Biochemist: The target is an IPT/TIG domain-containing protein from Pseudomonadota: MKLTFSPMRQDDRLNVTRSGDTLTINGEGFDLSVVPEGATLPAEAINSAWFGGPVERIGGVLNVTLILPHGANAPQETRHPAPFTLTGDGPVSLPTYDVEPTDEY

The starting binder is a nanobody, numbered sequentially along its chain: QVQLAETGGGLVQPGGARTLSCAASESVSSMNALGWYRQAPGKPRELVAEIIRNGRRNYGDSLKGRFTISRDNAANTVNLQMNNLAPEDTALYYCNAVSFVGNIISMYWGQGTQVTVSS

Structural biologist: All structures and outcomes here are computed, and none has experimental support.

Biochemist: Is predicted binding diminished in the F100V+N103S+I105Y variant?

Structural biologist: Yes, greatly. In the parent's CDR3, F100 packs against target F30, A45, I46 and N47. Binder N103 and I105 also meet F30, with N103 hydrogen-bonding to the target's G29 backbone and I105 reaching its V34 and L41. The variant has no reliable pose, perhaps because this largely hydrophobic fit is disturbed.

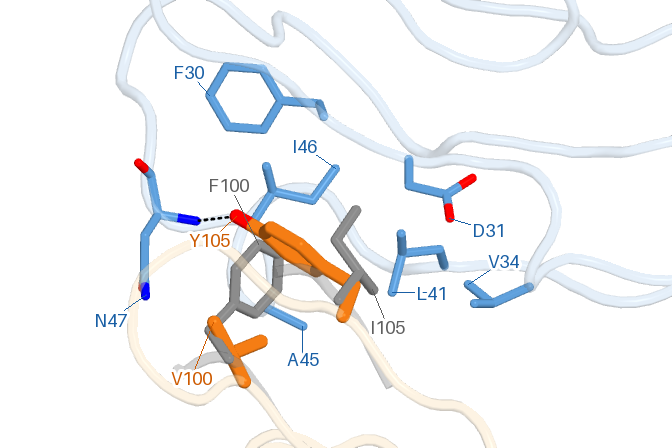
I105Y and F100V near target F30, L41 and I46, with old side chains gray, new ones orange and target residues blue. Dashes in these pictures mark polar contacts in a single prediction; the text follows the consensus of the predictions, so the two can differ.

Biochemist: Would you expect N32Y+I105V to help the binder engage?

Structural biologist: No, it should hinder engagement severely. Binder N32, in CDR1, rests on target A45 and hydrogen-bonds to its backbone. Tyrosine may be too large there, while valine shortens a hydrophobic contact at 105. With no credible pose, I can't separate the two.

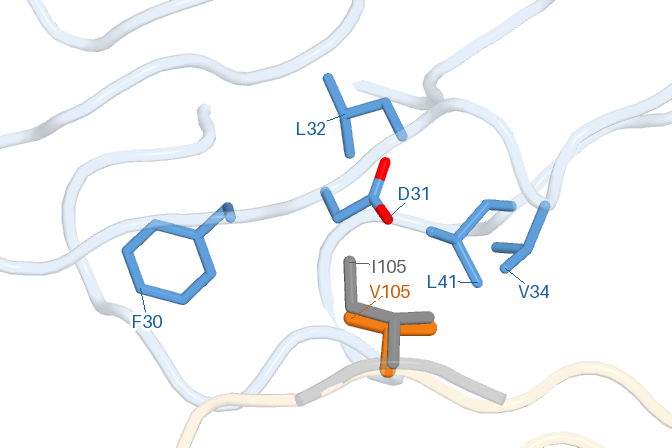
I105V near target F30, V34 and L41.

Biochemist: Weaker or stronger: the binder with R56S+N103P+I105R?

Structural biologist: Much weaker in the prediction, with no settled placement. Serine cannot keep the salt bridge from R56, in CDR2, to target E44. Proline restricts CDR3, and arginine brings charge to a greasy patch. Any of these could contribute.

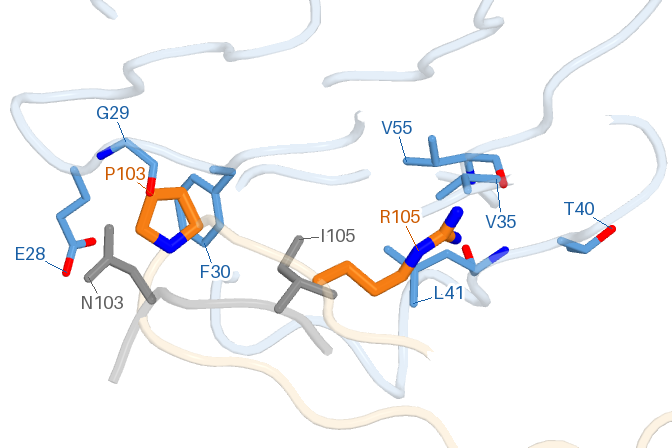
I105R and N103P near target G29, F30 and L41, with the variant laid onto the parent's pose.

Biochemist: With N32Y+V98I+N103P, does the binder become less sticky?

Structural biologist: Yes, far less, the model suggests. Binder V98, in CDR3, sits against target L41, where isoleucine adds bulk. But the hydrogen-bonding side chains at binder 32 and 103 change too, and no convincing complex emerges to show which matters.

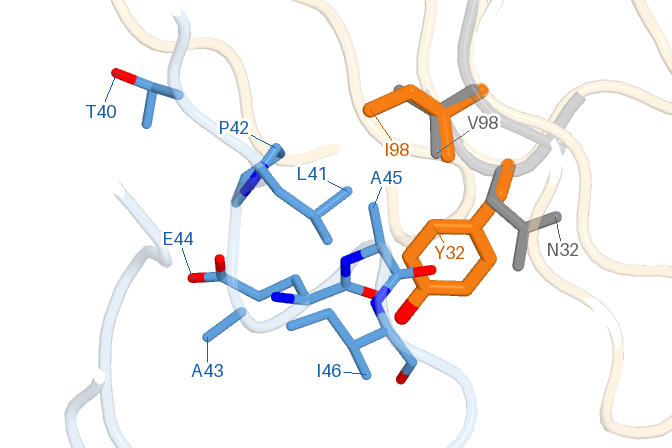
N32Y and V98I near target L41 and A45, with the variant overlaid on the parent's pose.

Biochemist: True or false: relative to the parent, I52V+R56G+I105Y would favor binding.

Structural biologist: False; it is predicted to disfavor binding heavily. The parent's I52, in CDR2, packs against target P42 and E44. This variant trims it, removes the neighboring salt bridge and enlarges 105. Its pose is uncertain, and no single mutation can take the blame.

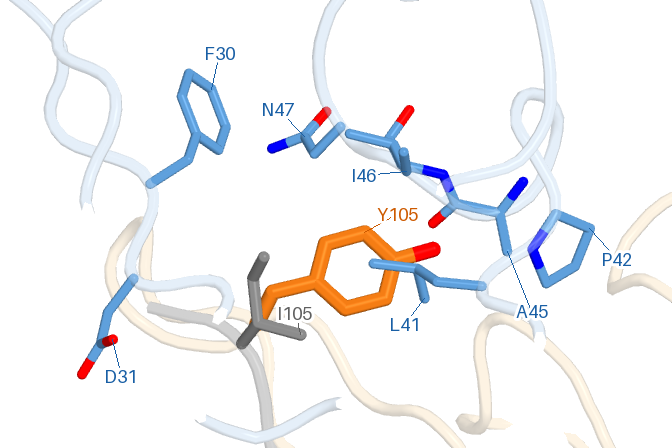
I105Y near target F30, L41 and I46, with the variant superposed on the parent's pose.

Biochemist: After F100I+G102H, does it bind more or less avidly?

Structural biologist: Apparently neither in the model, so the parent stays. Binder I100 keeps target A45 and I46 but loses F30 and N47, and H102, in CDR3, gives up glycine's backbone hydrogen bond to that N47. Binder N103 also loses its bond to target G29, and I105 its contact with F30. The contacts don't explain why this is tolerated.

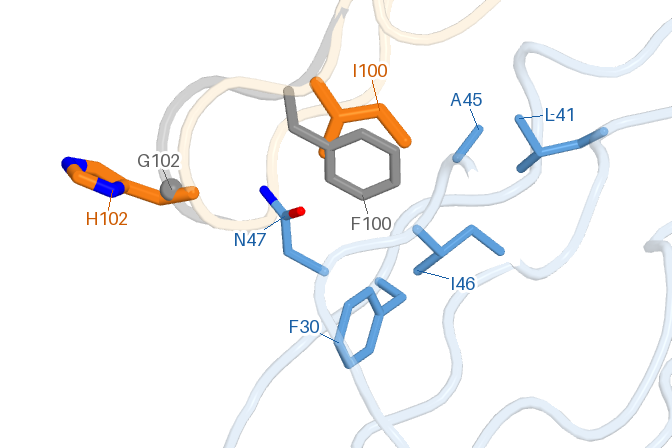
F100I and G102H near target A45, I46 and N47.

Biochemist: Is binding diminished with E50F+I52L+V98F?

Structural biologist: Yes, the prediction is poorer. Binder E50, in CDR2, and I52 normally lie against target P42, and V98 against L41. Two new rings and a reshaped side chain might crowd that stretch, though there is no dependable pose to inspect.

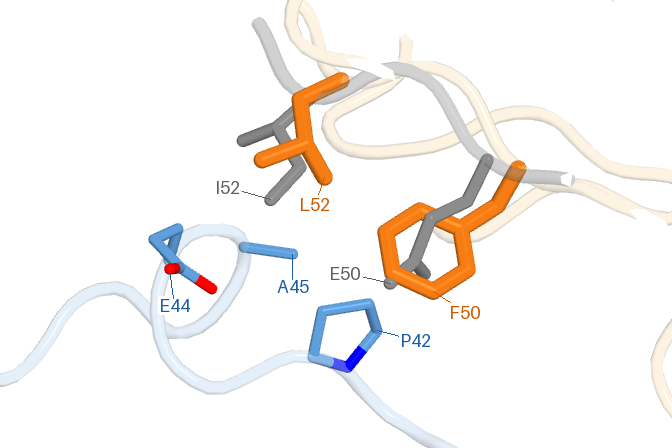
I52L and E50F near target P42, E44 and A45.

Biochemist: Should I52E alone help engagement?

Structural biologist: No, it should hinder it. Isoleucine offers a nonpolar surface to target P42 and E44, whereas glutamate would put one negative charge beside another. Repulsion and lost packing are plausible reasons, although the variant cannot be placed confidently.

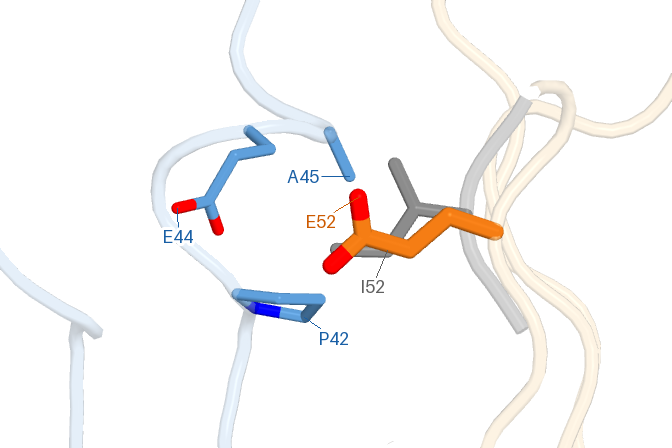
I52E near target P42, E44 and A45.

Biochemist: Weaker or stronger with F100H?

Structural biologist: Stronger, as modelled, and it becomes the parent. Histidine keeps phenylalanine's packing against target F30, I46 and N47, drops A45, and adds hydrogen bonds to N47, one through its own backbone and one to the target's. Binder G102 and N103 lose their contacts. I infer that a compact polar ring suits a site offering both hydrophobic surface and hydrogen-bond partners.

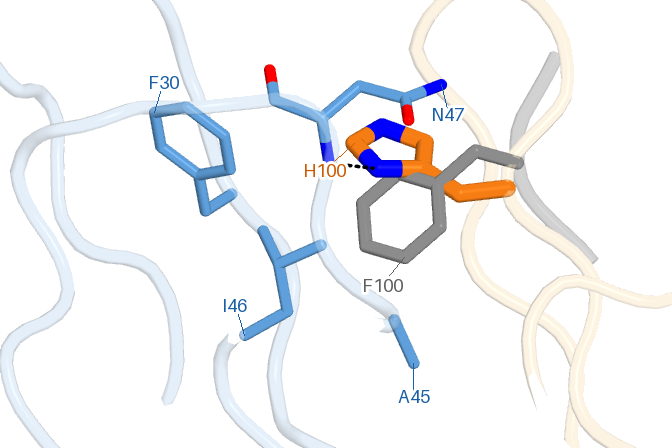
F100H near target F30, I46 and N47.

Biochemist: Does N54R make the binder less sticky?

Structural biologist: No, it is predicted to be about equally sticky, and is not kept. Neither residue at this CDR2 position steadily touches the target. Neighboring binder R53 gains hydrogen bonds to target E44, I46 and N47, while binder E50 leaves P42, with no clear net benefit.

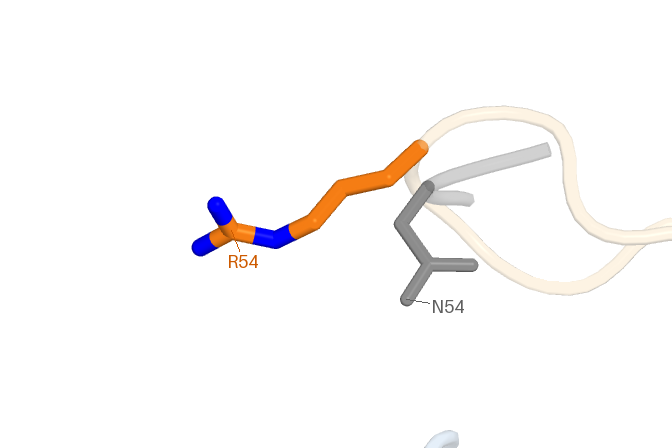
N54R, with no target residue close enough to draw.

Biochemist: True or false: A33W would favor binding.

Structural biologist: False; predicted binding falls sharply. Binder A33, in CDR1, only grazes target P42 and A45. Tryptophan packs against both, but binder E50 and I52 lose P42. The large ring seems to displace its neighbors, so a new contact can cost more than it brings.

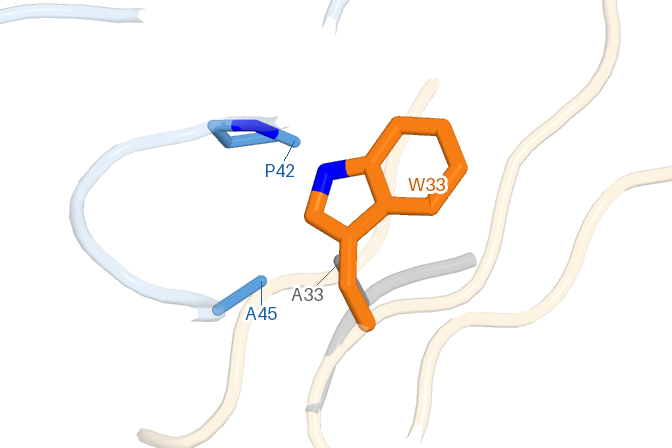
A33W near target P42 and A45.

Biochemist: After H100W+M107Y, is binding more or less avid?

Structural biologist: Much less avid, the computation suggests. Tryptophan replaces the histidine bonded to target N47, and a rigid tyrosine replaces the flexible CDR3 methionine lying on target V34 and V35. Either could fit poorly, and no trustworthy pose results.

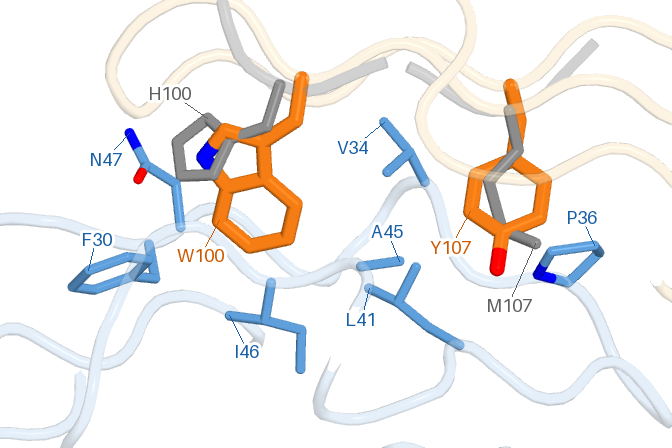
H100W and M107Y near target F30, V34 and N47.

Biochemist: Is binding diminished with R53K+N103T?

Structural biologist: No, it is about the same in the prediction, and the parent stands. Neither binder position has a steady contact in this parent. K53 adds none and T103 merely brushes target G29, so there is probably little to gain or lose.

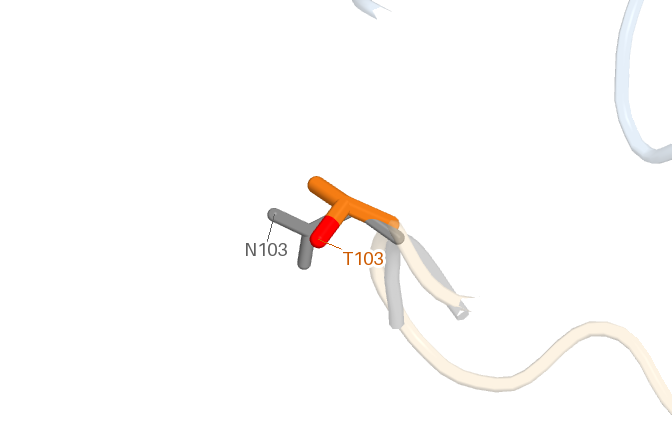
N103T, with no target residue near enough to show.

Biochemist: Would you expect N32S to help?

Structural biologist: No, it should hurt considerably. In this parent, N32 hydrogen-bonds to target N47 as well as holding A45. Serine preserves the packing and hydrogen bond at A45 but loses N47, suggesting that asparagine's longer amide is valuable for bridging the two.

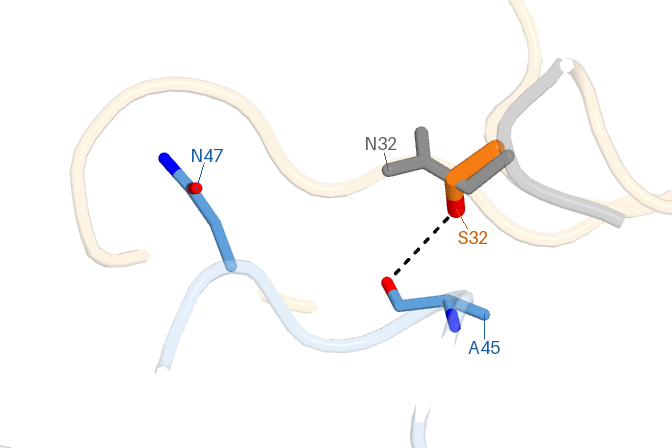
N32S near target A45 and N47.

Biochemist: Weaker or stronger with N54R+N58R+N103S?

Structural biologist: Predicted to be stronger, and all three carry forward. None of the old side chains has a steady contact. Binder R54 still has none, while R58, in CDR2, skims target T40 and P54, and S103 skims G29. Extra positive charge may suit this acidic target, but N54R alone was neutral, and these faint contacts don't explain the gain.

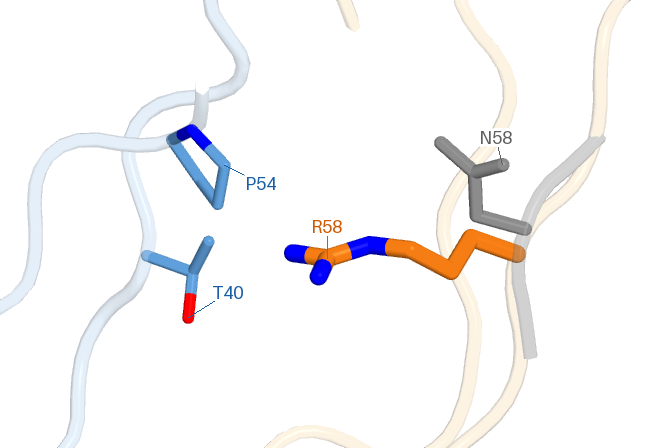
N58R near target T40 and P54.

Biochemist: Does H100Y make the binder less sticky?

Structural biologist: Yes, less sticky in the model. Tyrosine retains packing on target F30, I46 and N47 and hydrogen-bonds to E28, but histidine's bonds to N47 disappear, as does binder N32's. Binder I105 trades target I46 for F30 and V34. The bond to E28 appears a poor exchange for the N47 network.

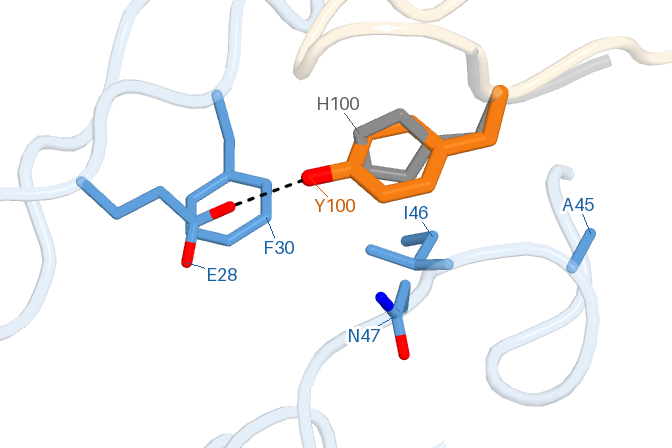
H100Y near target E28, F30 and N47.

Biochemist: True or false: I105P would favor binding.

Structural biologist: False; it should strongly disfavor binding. The parent's I105 packs against target L41 and I46, and the variant has no well-defined pose. Proline has less reach and constrains the backbone, so it may spoil both the packing and the shape of CDR3.

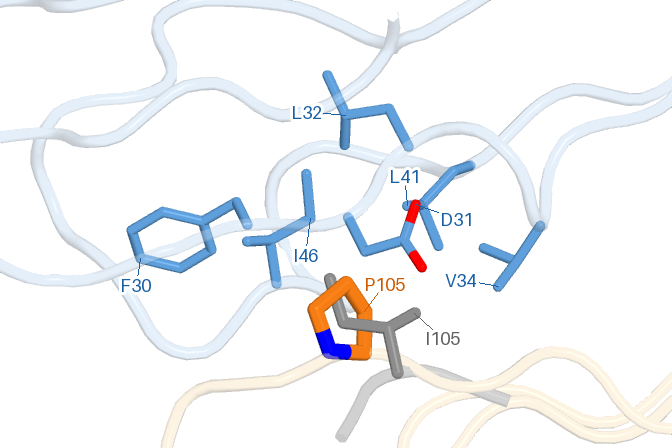
I105P near target F30, L41 and I46.

Biochemist: After I52L+H100Y, is binding more or less avid?

Structural biologist: Far less avid, as predicted. Binder Y100 again bonds to target E28, now joined by S103, and binder I105 gains F30, while the bonds to N47 vanish. Binder L52 still meets target P42 and E44. Since H100Y alone costs less, leucine seems to add harm, though its contacts don't show why.

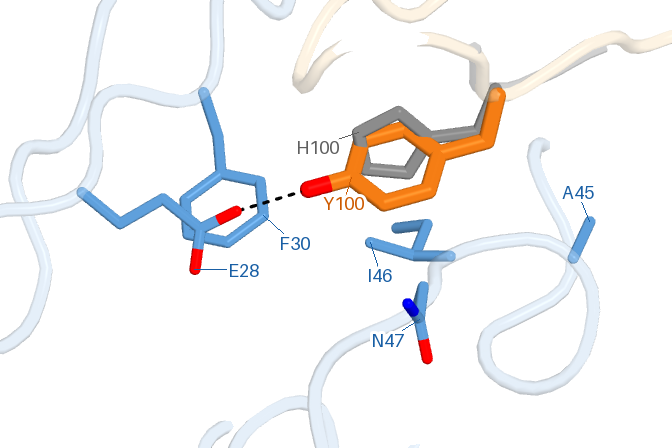
H100Y near target E28, I46 and N47.

Biochemist: Is binding diminished with I52V+G102D?

Structural biologist: No, predicted binding is enhanced, and both are kept. Binder V52 retains isoleucine's contacts with target P42 and E44, and D102, like the glycine, has no steady partner. Valine preserves branching next to the backbone, which leucine lacks, but the contacts don't account for the gain, and neither mutation is isolated.

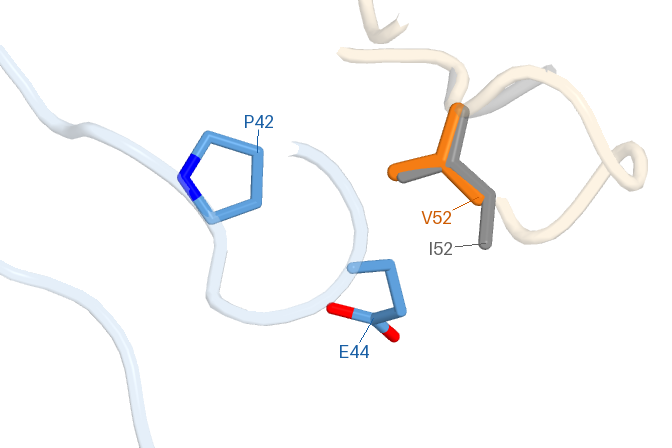
I52V near target P42 and E44.

Biochemist: Which design is best overall?

Structural biologist: That one, carrying I52V+N54R+N58R+F100H+G102D+N103S. Its modelled interface is confident, and its predicted binding is far better than at the start. Its sequence is: QVQLAETGGGLVQPGGARTLSCAASESVSSMNALGWYRQAPGKPRELVAEIVRRGRRRYGDSLKGRFTISRDNAANTVNLQMNNLAPEDTALYYCNAVSHVDSIISMYWGQGTQVTVSS

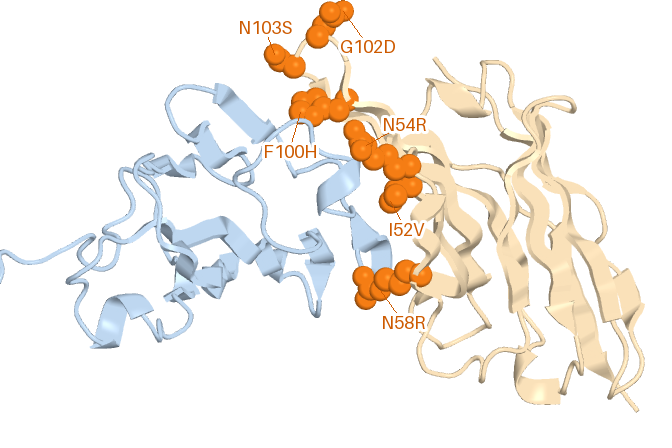
The whole final complex, with the target pale blue, the binder pale orange and side chains that differ from the start as orange spheres.

Biochemist: So what does this target want from a binder?

Structural biologist: The predictions favor hydrogen bonds to target N47 and the A45 backbone, supplied by histidine at binder 100 and asparagine at 32. Beside them they favor moderate-sized hydrophobic residues: binder V98 on target L41 and A45, I105 on L41 and I46, and M107 on V34 and V35. Around target P42, they prefer a small binder residue at 33 and valine or isoleucine at 52.

In the best model, binder R56 and R58 form salt bridges with target E44 and E56, respectively. Framework Y37, R45 and W109 cover target P36 and G38 to T40, although none of those three is varied. Binder 53, 54, 102 and 103 look more forgiving.

The predictions argue against tryptophan at binder 33, acid or leucine at 52, serine at 32 and rings larger than phenylalanine at 100. Every variant replacing I105 also fares badly, although only proline appears alone, so keeping that isoleucine is the safer choice.